# Nanobody mutations against a YgiT-type zinc finger protein

The target is a bacterial YgiT-type zinc finger domain-containing protein.

Target sequence: MKYGTCECGGKITEKRIRYVRRFRGELFEFENVPVGVCTECGERVFKGIVLEKLEKLIEKREYFKKEIIVPVVAYA

Starting nanobody binder, numbered sequentially along the chain: QVQLQESGGGLVQAGGSLRLSCAASGNTSSIYIMGWYRQAPGKEREFVAAIDRDGNLFYADSVKGRFTISRDNAKNTVYLQMNSLKPEDTAVYYCASDLGEYWGQGTQVTVSS

Modelled complex:
């Protein structure tokens, strides 16, 4: 994918990453997500089509590779 | 529970710039990603740009390099700096959070030649 130039002036290279994020109160881990990473400042830039795909991937449980239990523990 | 308020729209000539703001209020601790969509007359709403809590940026190809999204976490506000505007950028711009769970009322951006 083309990512253009970073605002800092650096070059952006494509990486495939694990992207972990909450959407609508639920925690999701997406594997093999394409992202542009600036070699100078480390800024991450995603294509809009990637976001649209992530939105679709969370719509049905049949799309999920697996589900895990994540305990939530209060420090206090 | 989350309210989104856009501002900064208006009329501008091609090649010009505008900065949109979207302030979030209410239960803002539940918001993980905020961004902008736009809808021109007779067209479907399309994604423009978004930023998440870690500062990851998302851009549609049509705006990358011209538009810049940023966030002021202290104010729960995102900004869309729109440079090098073209007539095809004319649309109602909507602030949205969490992939469209919450929407603002929209702000009109009109780019004249």
């Amino acid at each position: 994918m083309k990512y253009g130039t970073c605002e800092c002036g650096g070059k952006i290279t494509e990486k495939r990453i694990r992207y972990v994020r909450r959407f609508r109160g639920e925690l999701f881990e997406f594997e093999n997500v394409p992202v542009g990473v600036c070699t100078e400042c480390g800024e991450r830039v995603f294509k809009g089509i990637v976001l649209e795909k992530l939105e679709k991937l969370i719509e049905k449980r049949e799309y999920f590779k697996k589900e895990i239990i994540v305990p939530v523990v209060a420090y206090a | 529970q989350v309210q989104l308020q856009e501002s900064g729209g208006g009329l501008v000539q091609a090649g010009g710039s505008l900065r949109l703001s979207c302030a979030a209020s209410g239960n803002t601790s539940s918001i993980y990603i905020m961004g902008w969509y736009r809808q021109a007359p007779g067209k479907e709403r399309e994604f423009v740009a978004a930023i998440d809590r870690d500062g990851n940026l998302f851009y549609a190809d049509s705006v990358k390099g011209r538009f810049t999204i940023s966030r002021d976490n202290a104010k729960n506000t995102v900004y869309l700096q729109m440079n090098s505007l073209k007539p095809e950028d004319t649309a109602v711009y909507y602030c949205a959070s969490d992939l469209g769970e919450y929407w603002g009322q929209g702000t009109q951006v009109t780019v004249s030649s």

All structures and binding effects here are computed estimates that only experiments could confirm.

## 1. D98W

If the binder carried D98W, would its binding get stronger? Yes, it is predicted to strengthen. In CDR3, D98 only grazes the target's R24, whereas tryptophan lies against L51, L54 and E55 on a target helix, although the binder's L99 loses L51. The broad ring probably covers these leucines as a small, charged aspartate cannot. This mutant becomes the working design.

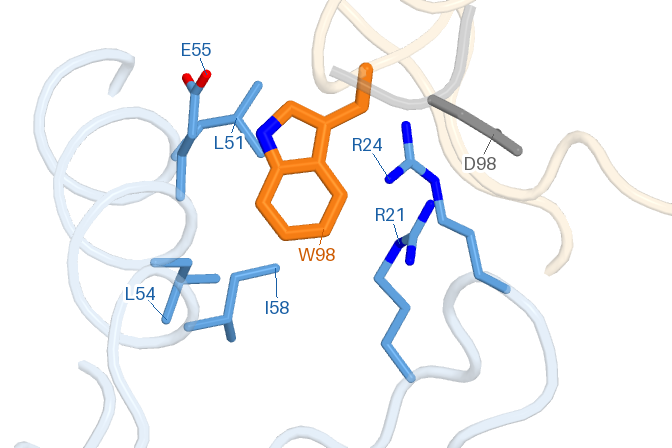
D98W near target L51, L54 and E55, with the old side chain gray, the new one orange and target residues blue. Here and below, any dashes link polar atoms that lie close in one sampled model; the text follows the consensus of the predictions, so the two can differ.

## 2. D52Y

Is the D52Y mutant expected to keep, gain or lose binding? It is likely to lose a great deal. D52, in CDR2, hydrogen-bonds to the target's Y19, and tyrosine leaves no reliable bound arrangement. The site may need a compact carboxylate, so D52 stays.

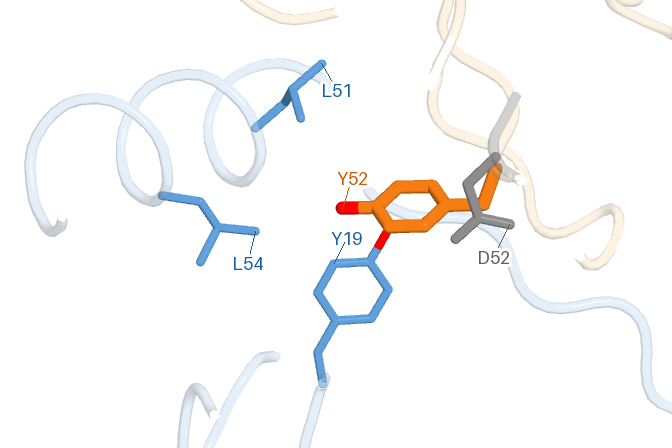
D52Y laid onto the earlier design's pose, near target Y19, L51 and L54.

## 3. N56Q+Y59W

Does N56Q+Y59W hurt binding? Yes, badly, the prediction says. In CDR2, N56 rests against the target's R44 and F46, while Y59 touches V45 and makes backbone hydrogen bonds with F46 and G48. The mutant has no dependable placement and is dropped. Larger side chains may disturb this close fit, but either mutation could be responsible.

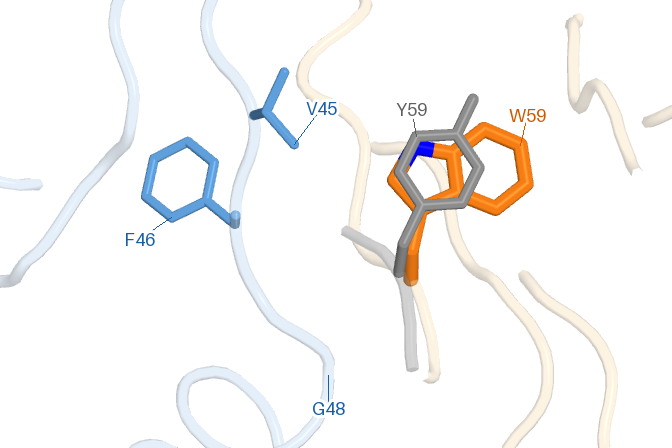
Y59W beside target V45, F46 and G48.

## 4. N56H+L57Q

Does N56H+L57Q weaken the interaction? Yes, the computed weakening is severe. The binder's L57, next to N56, contacts the target's E43 and V45 and pairs its backbone with R44 and F46. No convincing complex emerges, and neither mutation is kept. Polar glutamine may suit the valine poorly, though histidine could also be at fault.

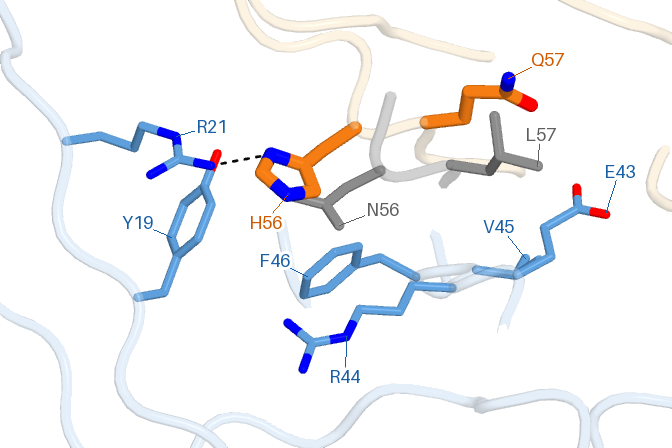
N56H+L57Q near target E43, R44, V45 and F46.

## 5. Y32E+L99Y

Would Y32E+L99Y make binding stronger? Yes, much stronger in the prediction. In CDR1, Y32 touches and hydrogen-bonds to the target's R22; glutamate keeps touching R22 and forms a salt bridge with R21. In CDR3, L99 contacts the target's F23, E55 and I58; tyrosine trades F23 for R24 and adds a backbone hydrogen bond to E55.

Elsewhere, the binder's D52 settles against target R21 and its W98 hydrogen-bonds to target E55, while its T68 packs less against target E7. Charge pairing and added hydrogen bonding plausibly help, but the credit cannot be divided. Both mutations join D98W in the working design.

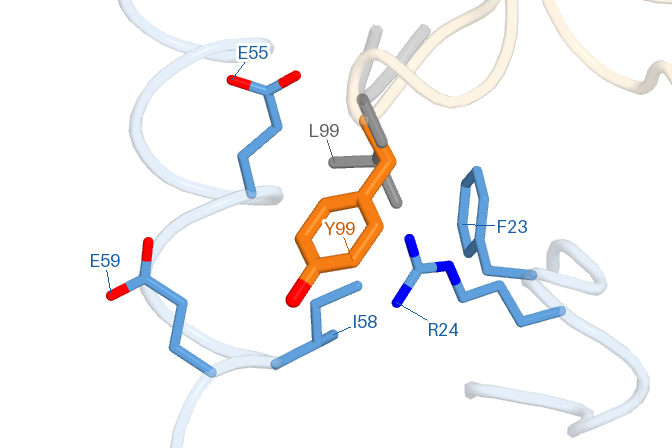
L99Y among target F23, R24, E55 and I58.

## 6. D52E+W98D

Should we expect D52E+W98D to keep, gain or lose binding? A heavy loss is likely. The binder's D52 now engages the target's Y19 and salt-bridges R21, and W98 covers F23, L51, L54 and E55. The mutant cannot be placed with confidence and is set aside. It undoes the favorable tryptophan substitution, so we cannot tell whether the longer acid at 52 is tolerable alone.

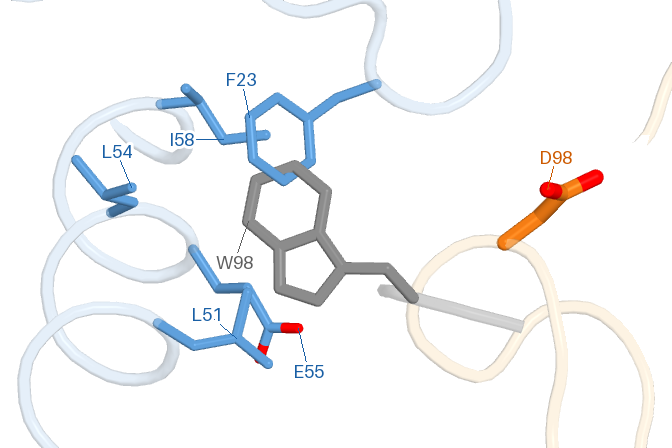
W98D near target F23, L51, L54 and E55.

## 7. D52V+Y59H

Does D52V+Y59H harm binding? Yes, the modelled harm is large. No trustworthy complex results, so the working design stands. Valine cannot reproduce D52's polar bonds to the target's Y19 and R21, and histidine offers target V45 a smaller, more polar ring. Either could matter.

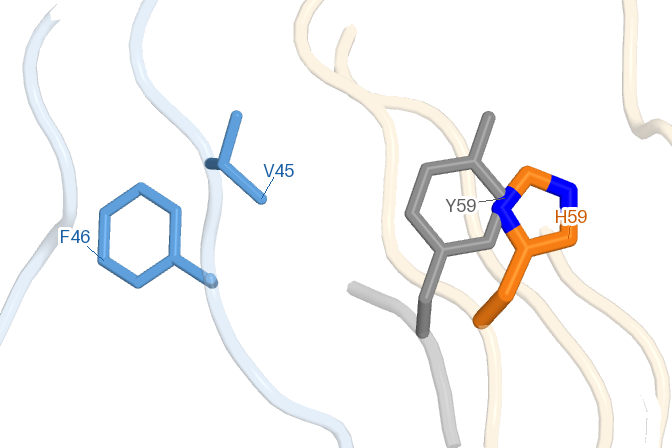
Y59H beside target V45 and F46.

## 8. E32L

Does E32L loosen the interaction? Yes, it is predicted to weaken sharply. Leucine still touches the target's R22 but loses R21, salt bridge included, and the binder's D52 stops packing against that arginine. This single mutation suggests that negative charge at 32 matters, and E32 stays.

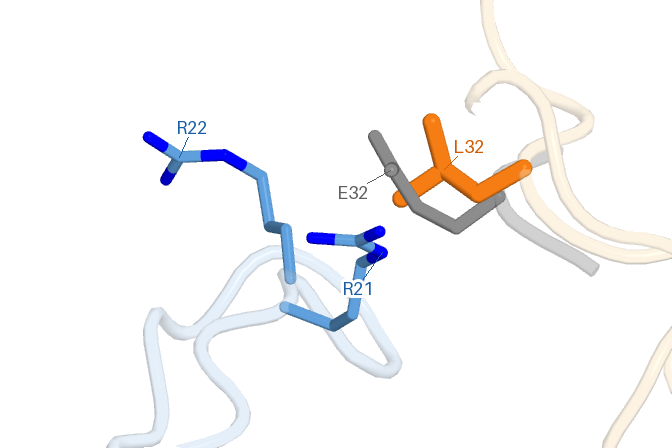
E32L beside target R21 and R22.

## 9. D52N

With D52N, would the binder hold on more tightly? No, predicted binding falls steeply instead. Asparagine has nearly aspartate's shape and can still hydrogen-bond, yet no credible bound arrangement appears. It cannot salt-bridge the target's R21, which points to charge as a requirement. D52 is retained.

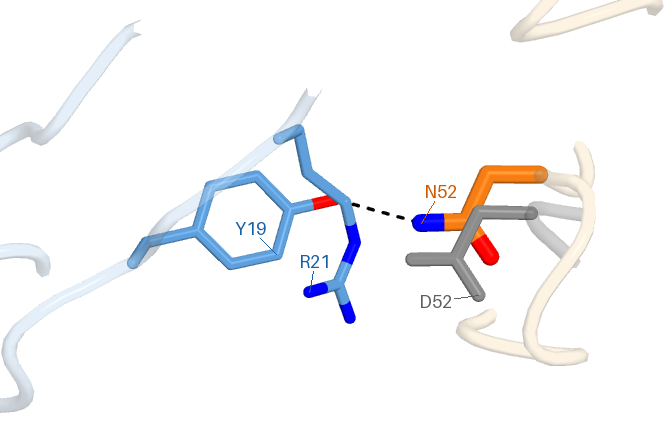
D52N near target Y19 and R21.

## 10. Y99R

Is Y99R likely to keep, gain or lose binding? It is expected to keep about the same strength. Arginine preserves contact with the target's E55 and I58, exchanges R24 for F23, and lacks the backbone hydrogen bond to E55. Its long hydrocarbon stem may pack about as usefully as the ring. With no clear gain, Y99 remains.

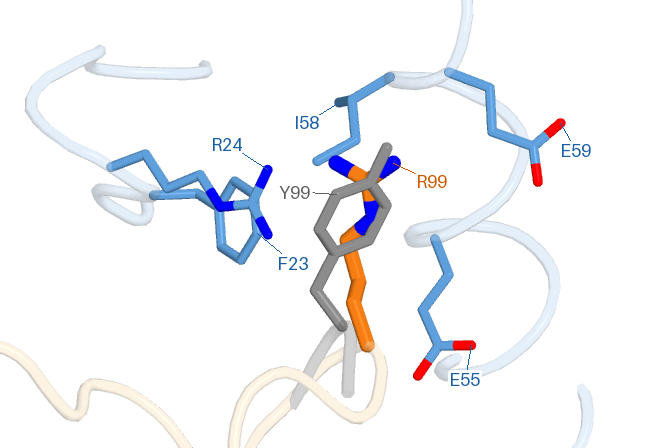
Y99R among target F23, R24, E55 and I58.

## 11. Y59S

Does Y59S hurt binding? Yes, considerably, according to the prediction. Serine keeps the backbone hydrogen bonds to the target's F46 and G48 but no longer covers V45. The binder's K64 also loses that valine, although its F58 gains target Y19. Backbone pairing alone appears insufficient, so Y59 stays. The paired mutants containing tryptophan or histidine here offer no evidence that another ring would serve.

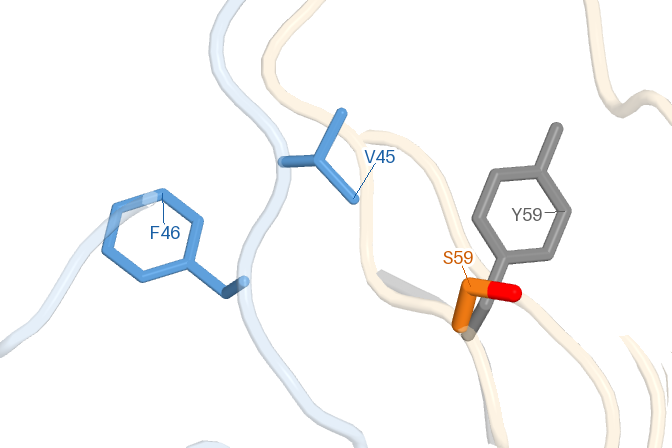
Y59S beside target V45 and F46.

## 12. L57M

Does L57M weaken the interaction? Yes, the computed interaction is weaker. Methionine maintains the backbone pairing and touches the target's E43, but again V45 contact disappears, while the binder's T68 regains packing on target E7. Branched leucine probably fits the valine better than a flexible, unbranched chain, and it is kept.

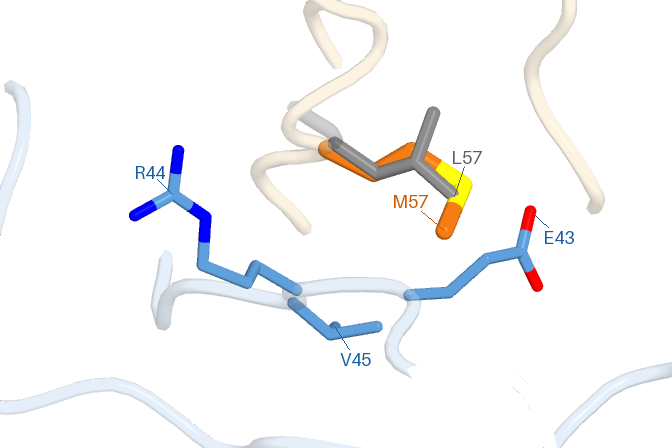
L57M beside target E43, R44 and V45.

## 13. N56R+F58H

If the binder carried N56R+F58H, would binding improve? No, it is predicted to become far weaker. N56 lies against the target's R44 and F46, and F58 against F46 and L51. The mutant finds no reliable placement and is discarded. Arginine might repel target R44, and histidine might be too polar for the hydrophobic patch, but these effects are not separated.

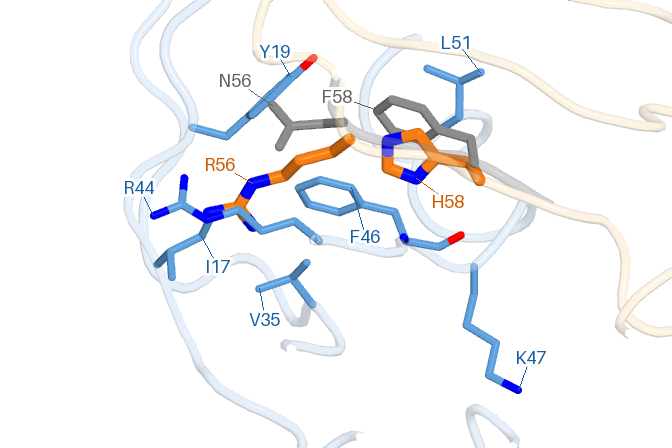
N56R+F58H laid onto the earlier design's pose, near target R44, F46 and L51.

## 14. D54Y+E101Y

Would you expect D54Y+E101Y to keep, gain or lose binding? A large loss is predicted. At CDR2 position 54, a salt bridge to the target's R21 becomes mere packing. In CDR3, E101 only brushes target R24, and tyrosine makes no lasting contact; the binder's W98 also loses target L54. The missing salt bridge is a plausible cause, though it is not isolated. Neither mutation is adopted.

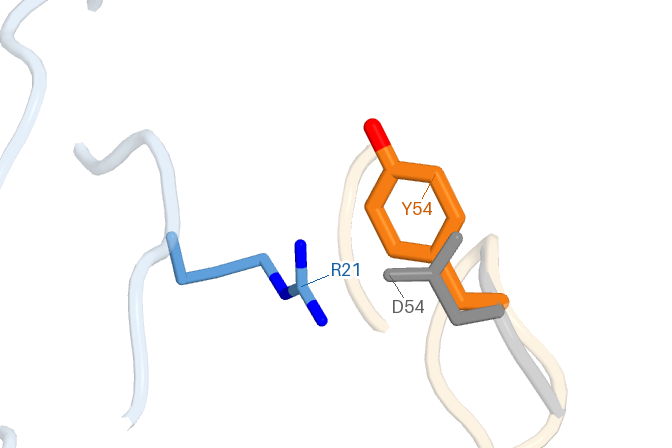
D54Y beside target R21.

## 15. D52Y

Does D52Y hurt binding now that the working design carries E32 and Y99? Yes, the predicted damage is again large, with no dependable complex. A nearby glutamate apparently cannot make up for D52's bonds to the target's Y19 and R21. The aspartate stays.

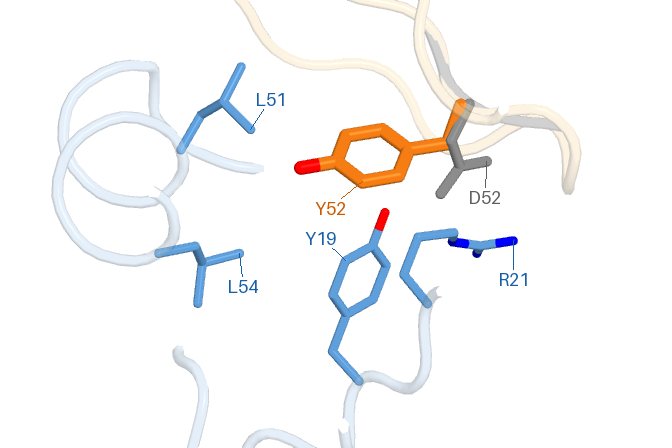
D52Y laid onto the earlier design's pose, near target Y19 and R21.

## 16. E32W+I33L

Does E32W+I33L weaken the interaction? Yes, it weakens in the model. Tryptophan touches the target's R21 without a salt bridge and loses R22. I33 rests on target F23, whereas leucine only skims Y19, R21 and L51. The binder's D52 and D54 also lose their salt bridges to R21, and D52 its packing there. The contacts do not explain why this costs less than E32L. The pair is not kept.

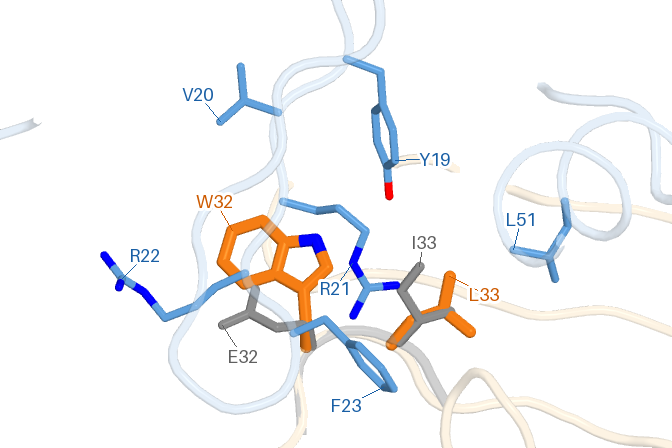
E32W+I33L near target Y19, R21, R22 and F23.

## What the predictions favor

The best design is the mutant from section 5, carrying Y32E+D98W+L99Y. It is predicted to bind far better than the starting nanobody, with moderate confidence in its interface.

Final sequence: QVQLQESGGGLVQAGGSLRLSCAASGNTSSIEIMGWYRQAPGKEREFVAAIDRDGNLFYADSVKGRFTISRDNAKNTVYLQMNSLKPEDTAVYYCASWYGEYWGQGTQVTVSS

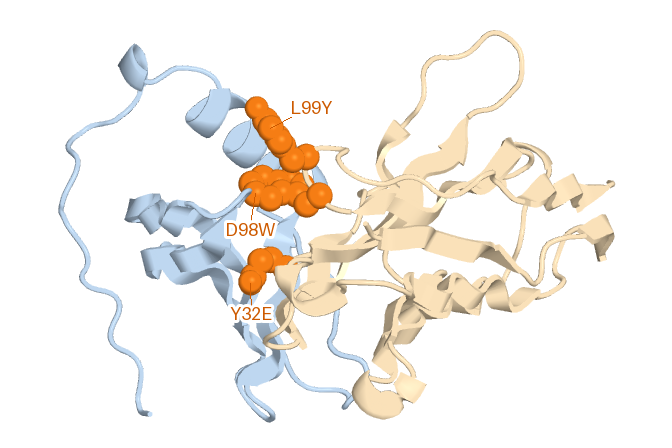
The final complex, with the target pale blue, the binder pale orange and the side chains that differ from the start as orange spheres.

The predictions favor acids around the target's R21, supplied by binder E32, D52 and D54. The evidence is clearest at 32 and 52, where single neutral replacements, even asparagine at 52, are costly.

Along the target's E43 to G48, they favor CDR2 backbone pairing together with side-chain cover of V45 by binder L57 and Y59. Binder N56 and F58 flank target F46, though they are mutated only in pairs.

Against the target helix, they favor a large hydrophobic ring at binder position 98, with tryptophan covering target L51 and L54. Binder position 99 is more permissive, accepting tyrosine or arginine against target E55 and I58.

The changes to avoid are those that remove negative charge near the target's R21, uncover its V45, or return a small acid to its hydrophobic helix face.